Engineer: The target is inositol-1-monophosphatase from Pseudomonadota, possibly a single domain of it: MIPNRKPIEDLIKQVAIEEILPRFNKTGYQIKNDGSLLTEADLATDKRIQKGLAALHPEIPFLSEEMPAEQQKTLVKDSEQLWCLDPLDGTSNFAAGLPLFATSLALFQKGEVVLACTYDPVRDEMFSAIKGNGAWLNNKPLQCKPSGFALKQCTAIVDFKRLSPKLAQSILQDPPFKSQRNLGSCVIEWAWMAANRGHIYLHGGMKLWDLAAGTLILEEAGGYACTLESETVFRPAMTPRSVIISPDKELFDAWKNYLIAHS

The starting binder is a nanobody: EVQLVESGGRLVRTGGSLRLSCAASGLTPGFFISSWFRQAPGKEREVVADIFEKHGVTWHADFVKGRFTISRDNAKNTVYLQMNSLKPEDTAVYYCARQVLILFGFETHWGQGTQVTVSS

Modelled complex:
Amino acid sequence: MIPNRKPIEDLIKQVAIEEILPRFNKTGYQIKNDGSLLTEADLATDKRIQKGLAALHPEIPFLSEEMPAEQQKTLVKDSEQLWCLDPLDGTSNFAAGLPLFATSLALFQKGEVVLACTYDPVRDEMFSAIKGNGAWLNNKPLQCKPSGFALKQCTAIVDFKRLSPKLAQSILQDPPFKSQRNLGSCVIEWAWMAANRGHIYLHGGMKLWDLAAGTLILEEAGGYACTLESETVFRPAMTPRSVIISPDKELFDAWKNYLIAHS
Amino acid sequence: EVQLVESGGRLVRTGGSLRLSCAASGLTPGFFISSWFRQAPGKEREVVADIFEKHGVTWHADFVKGRFTISRDNAKNTVYLQMNSLKPEDTAVYYCARQVLILFGFETHWGQGTQVTVSS
């Protein structure tokens, strides 16, 4: 049985507003600049969400980015249901005073993502999805739409860091798109692609807690994603995955063809 | 350009009360956070209170908790600091700071400050 979406959204929203925003504001004012505010926001968010989820669903174990790697692997391997939390994605942005960060939660069930929430507290934007039942932004239906654009007209979100040198150089030297962004938060990037705020997307190696919620939100919104190897992005495993996204099928196919040709 | 005008700072006796105001003028899509800071002579500027404009959530520093209250009047685009049970240690220049969300960042706007002096 998939848990009710609303109590989980309310929990995430309350915790992010109370634990992340005030500490981010003080980072931005340079009142504390030793990284302690980031660590405090991360830990407080993790602890409060874990406590709230245990109160709502005591039977479901909990995985977060903040726990030891050995425990992460065991939970992913052995659990039939599993919460997967990234309490604060966009940590470099947070530390720099850049307002692009979010909390992301997914529920795994029988090797699939069945519930997803990504909350941006700065913009007060709750992106969510339930498998087979759609995606939402602030309780309004979220739908990917054809853009009508060719690749040369597109806005691309590209992270170059984990790409092969050959592919990275090819994109820089012969970009098939009009303009490029890097937002510094994978979980925001997934949500924004599902909201048609970018046209094409590439990331060279994304961790489980950064992709899990986004895969469901995009899928339920009607978008397209695969790895550079043309595989399904989500797997219930700790191995990083490359990510290609578009909300537009024709752009997705054209972008994928470009990436294959230049790999 | 957003301009902030603080008012209300004056001399008051210990135990007295005072309300500071910070009115905004100019074109703005809205404020994200509004804050009061203070700076006593020879000390660093410190945050006193915040209000998150969209969420309505407030925060107060421990040294003023229970005595000071930040609030906002949406119709007047003004934030207030109600200061009760004033102590000589509250003597400082009080500054309003208000943030506007811009593309990939914030613009922080500062008022010029208003002097609060608390006599023994």

Where does it sit?

Analyst: It covers a largely hydrophobic patch of the target: Ile17, Leu21 and Pro22 in a helical stretch, Phe24, Tyr29 and Ile31 in the following loop, and Pro99, Leu100 and Val122 in other loops. The target's Lys26, Arg123 and Asp124 add charge. Numbering runs sequentially along each chain, with no antibody scheme. All structures and outcomes here are computed predictions, untested by experiment.

Engineer: Each round is compared with the best design so far, the baseline. What does His55→Arg do in the binder's CDR2 loop?

Analyst: It comes out behind in the prediction. His55 rests against the target's Ile17 and Asp124 and hydrogen-bonds to its Pro121 backbone. With arginine, the binder has no reliable placement. A long, charged chain may be a poor substitute for a flat ring here.

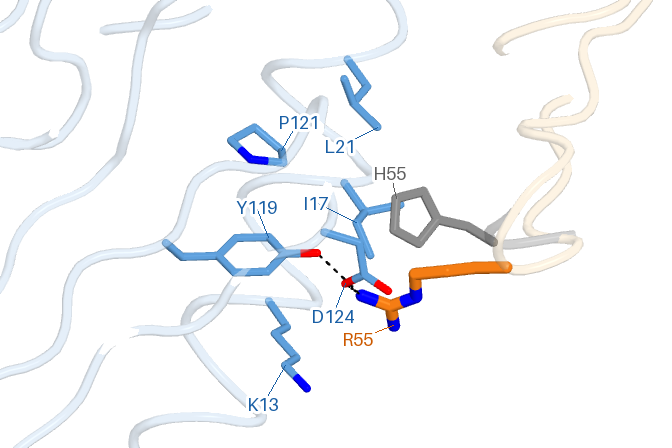
His55→Arg, with the old side chain in gray, the new in orange, and target residues including Ile17, Pro121 and Asp124 in blue. In every panel, a dashed line is a polar contact in that particular model; the discussion ignores those that don't recur across predictions.

Engineer: And His55→Asn?

Analyst: That also falls behind, with an uncertain binding arrangement. Asparagine can form hydrogen bonds but lacks histidine's ring, which suggests that polarity alone does not satisfy this position.

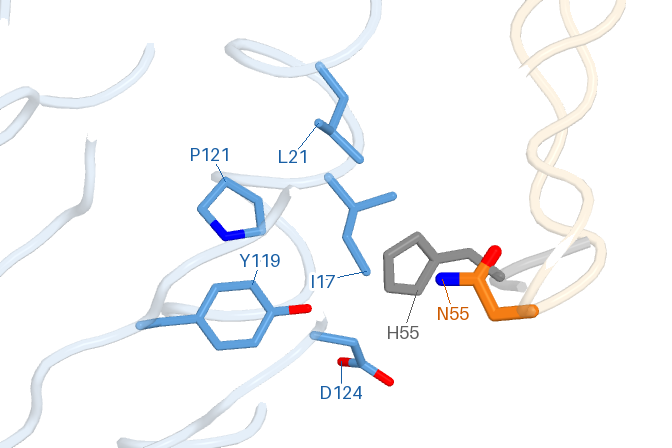
His55→Asn beside the target's Ile17, Leu21 and Asp124.

Engineer: What about Lys54→Arg, next door?

Analyst: It probably comes out behind, so lysine stays. Lys54 lies against the target's Asp124. Arginine keeps the positive charge, but the modelled complex is too uncertain to show whether its broader tip is the problem.

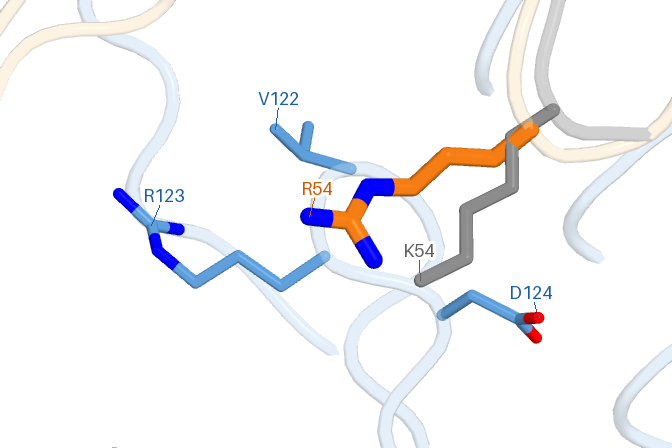
Lys54→Arg near the target's Val122, Arg123 and Asp124.

Engineer: How does Phe106→Pro fare in CDR3?

Analyst: The prediction puts it behind. Phe106 nestles against the target's Phe24 and Pro99, and the proline variant finds no convincing fit. Proline has less hydrophobic reach and constrains the backbone, and either could disturb this contact.

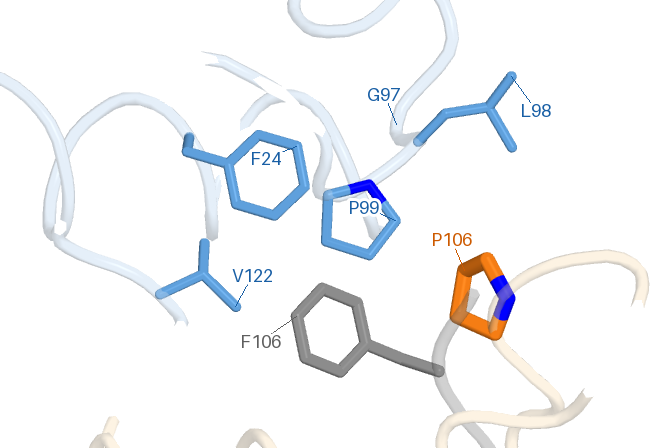
Phe106→Pro with the target's Phe24, Gly97 and Pro99.

Engineer: And Phe52→Tyr in CDR2?

Analyst: It comes out behind the baseline. Phe52 covers the target's Leu21 and Pro22, while tyrosine leaves the binder's position unresolved. The added hydroxyl may be costly to bury against those nonpolar side chains.

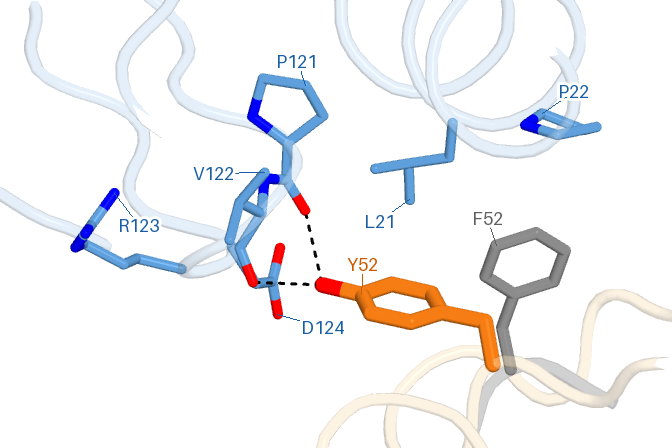
Phe52→Tyr near the target's Leu21, Pro22 and Val122.

Engineer: What happens with His55→Phe?

Analyst: This comes out ahead in the prediction and becomes the baseline. Phenylalanine gives up the hydrogen bond to the target's Pro121, keeps contact with its Ile17 and Asp124, and also reaches its Leu21. Taken with arginine and asparagine, that suggests ring packing matters more here than hydrogen bonding.

Elsewhere, binder Lys54 gains a salt bridge to target Asp124, binder Val57 meets target Pro22, and the backbone of binder Leu103 hydrogen-bonds to target Arg123. Binder Gln99 loses its packing against target Tyr29.

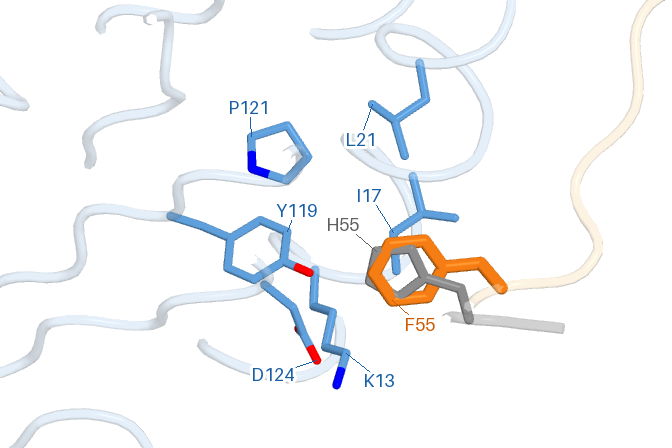
His55→Phe among the target's Ile17, Leu21, Pro121 and Asp124.

Engineer: With Phe55 in place, what does Phe52→Tyr do?

Analyst: It lands far behind. Again, phenylalanine's contact with the target's Leu21 and Pro22 gives way to an unreliable placement. The hydroxyl seems unwelcome in both backgrounds.

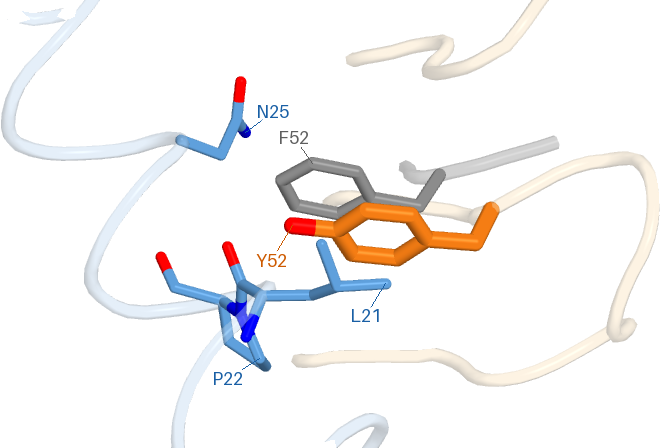
Phe52→Tyr beside the target's Leu21, Pro22 and Asn25.

Engineer: And Phe104→Pro in CDR3?

Analyst: The prediction places it far behind. Phe104 leans on the target's Leu100 and Leu183, and no trustworthy arrangement emerges with proline. Lost hydrophobic packing, a distorted loop or both could be responsible.

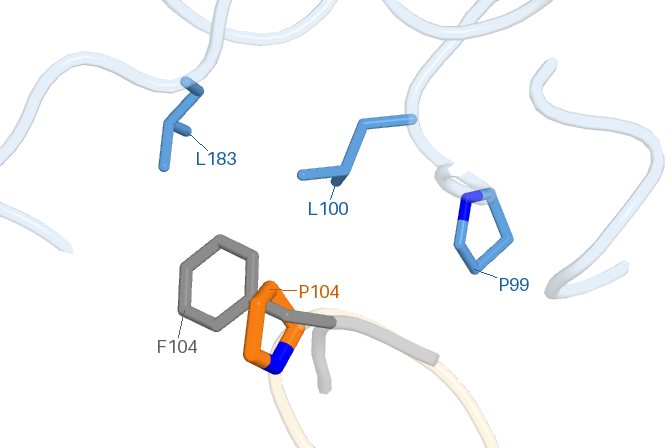
Phe104→Pro with the target's Pro99, Leu100 and Leu183.

Engineer: What about the neighboring Gly105→Thr?

Analyst: Threonine comes out ahead and is carried forward. Both residues only graze the target's Pro99, so the contacts do not explain the gain. Replacing a flexible glycine might steady the loop.

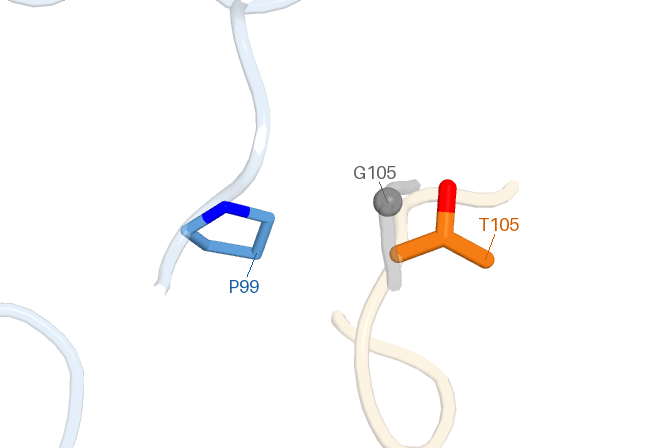
Gly105→Thr next to the target's Pro99.

Engineer: How does Phe104→Leu compare?

Analyst: It comes out about level, so the baseline keeps phenylalanine. In this background, either side chain contacts the target's Leu100 and Trp192. The position appears to need hydrophobic bulk, though not necessarily a ring.

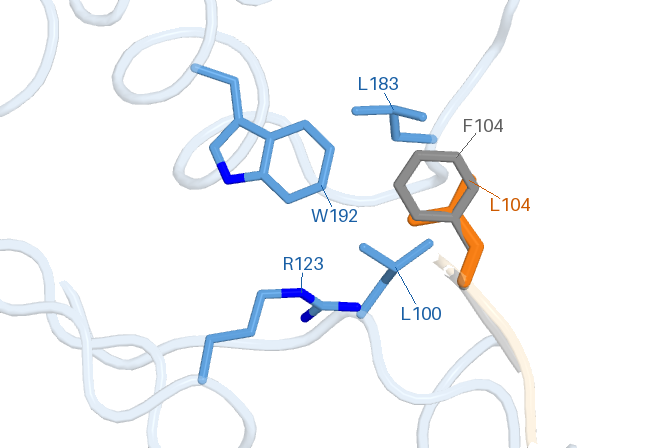
Phe104→Leu near the target's Leu100, Leu183 and Trp192.

Engineer: And Phe106→Leu?

Analyst: That moves ahead in the prediction and joins the baseline. Leucine meets the same target residues, Phe24 and Pro99, so no new partner accounts for the gain. Its branched chain may fit more comfortably than the ring, without proline's backbone constraint.

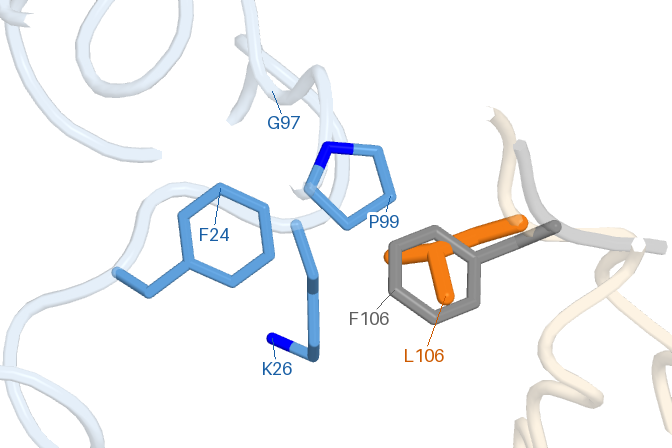
Phe106→Leu beside the target's Phe24 and Pro99.

Engineer: What do Phe52→Asn, Phe104→Leu and Thr105→Gly do together?

Analyst: The combination falls far behind. Asn52 only brushes the target's Leu21, where phenylalanine covered both it and Pro22. Leu104 holds the target's Leu100 but loses its Leu183 and Trp192, and binder position 105 still just skims target Pro99.

Binder Asp50 trades a salt bridge with target Lys26 for a hydrogen bond to target Asn25. The binder's Val57 and Trp59 leave target Pro22, while binder Ser35 gains contact with target Tyr29. Thinner packing on the helix is a plausible cause, but this round cannot assign blame to one edit.

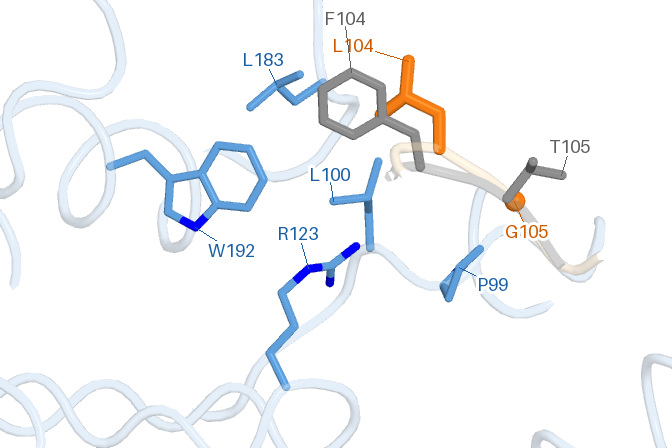
Phe104→Leu and Thr105→Gly with the target's Pro99, Leu100, Leu183 and Trp192.

Engineer: What about Ser35→Tyr in CDR1?

Analyst: It comes out far behind in the prediction. Serine has no consistent target contact, whereas tyrosine reaches the target's Tyr29. However, binder Asp50 loses its salt bridge to target Lys26, and binder Trp59 parts from target Pro22. The large ring may make its own contact by displacing others.

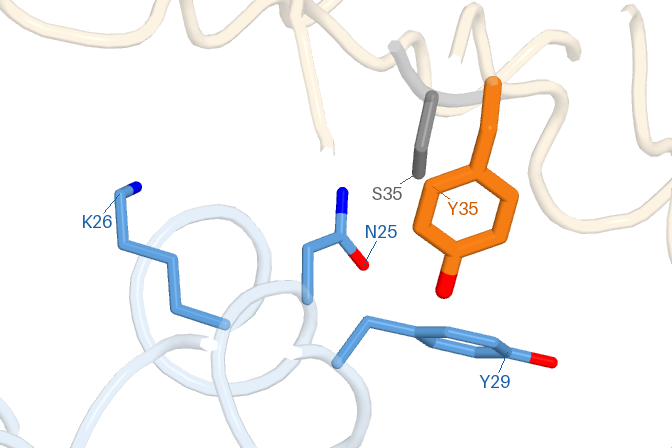
Ser35→Tyr near the target's Asn25, Lys26 and Tyr29.

Engineer: How about Phe32→Val in CDR1, with Leu103→Gly and Phe104→Leu in CDR3?

Analyst: Together they come out ahead, and all three enter the baseline. Phe32 lies against the target's Phe24 and Val122, while valine has no lasting contact. Instead, the binder's Phe31 settles onto the target's Leu21 and Val122.

Gly103 loses the backbone hydrogen bond to target Arg123 and only grazes it, while binder Leu101 shifts from target Val122 to that arginine. Leu104 keeps the target's Leu100 and Trp192 but not its Leu183. Smaller side chains may let the loops repack, though no single edit can take the credit.

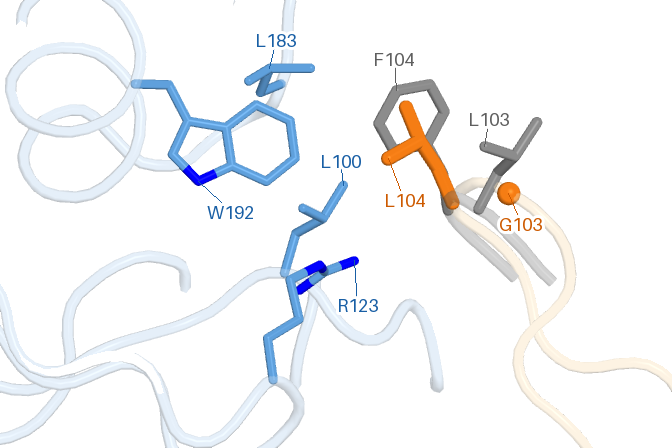
Phe104→Leu and Leu103→Gly with the target's Leu100, Arg123 and Trp192.

Engineer: And Val57→Gln in CDR2?

Analyst: Glutamine ends up far behind, so valine stays. Valine sits on the target's Pro22, while glutamine contacts its Ile17 instead. Binder Ile33 gains target Asn25, but binder Phe31 loses the target's Leu21 and Val122, and the salt bridge from binder Asp50 to target Lys26 disappears. A longer, polar chain seems to unsettle packing well beyond its own position.

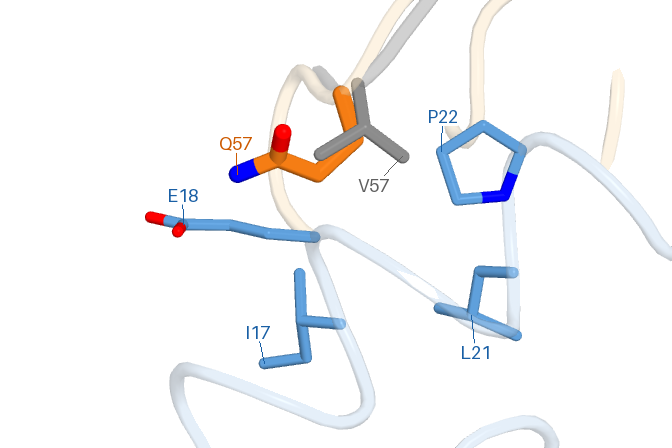
Val57→Gln beside the target's Ile17, Leu21 and Pro22.

Engineer: Which design is best overall?

Analyst: The one carrying Phe32→Val, His55→Phe, Leu103→Gly, Phe104→Leu, Gly105→Thr and Phe106→Leu. It comes out far ahead of the start in the prediction, with a confidently modelled interface. Its sequence is: EVQLVESGGRLVRTGGSLRLSCAASGLTPGFVISSWFRQAPGKEREVVADIFEKFGVTWHADFVKGRFTISRDNAKNTVYLQMNSLKPEDTAVYYCARQVLIGLTLETHWGQGTQVTVSS

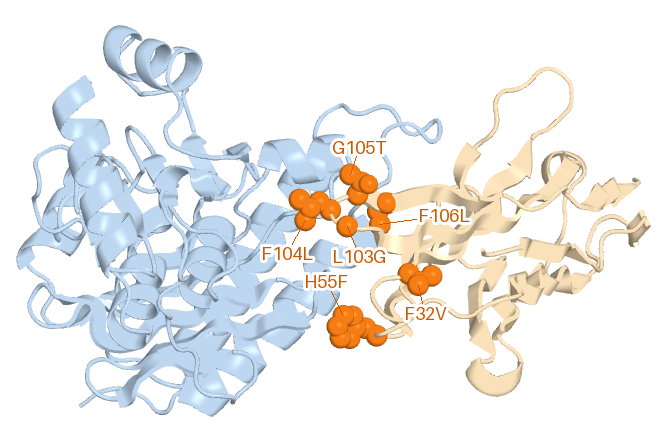
The whole final complex, with the target in pale blue, the binder in pale orange and side chains that differ from the start as orange spheres.

Engineer: So what does this target want from a binder?

Analyst: The predictions favor nonpolar cover for the target's Ile17, Leu21 and Pro22, supplied by phenylalanines at binder positions 31, 52 and 55, a compact Val57 and Trp59. In CDR3, they favor leucine at 106 against the target's Phe24 and Pro99, leucine or phenylalanine at 104 against its Leu100 and Trp192, and threonine over glycine at 105.

Around that core, the binder's Asp50 and Lys54 form modelled salt bridges with the target's Lys26 and Asp124, respectively. Binder Leu101 meets the target's Pro99 and Arg123, and the binder's Phe37, Val47, Gln99 and Trp110 gather around target Tyr29.

On the binder, the predictions argue against proline at 104 or 106, tyrosine at 35 or 52, arginine or asparagine at 55, glutamine at 57 and probably arginine at 54. They favor hydrophobic side chains that fit while leaving the neighboring packing and salt bridges intact.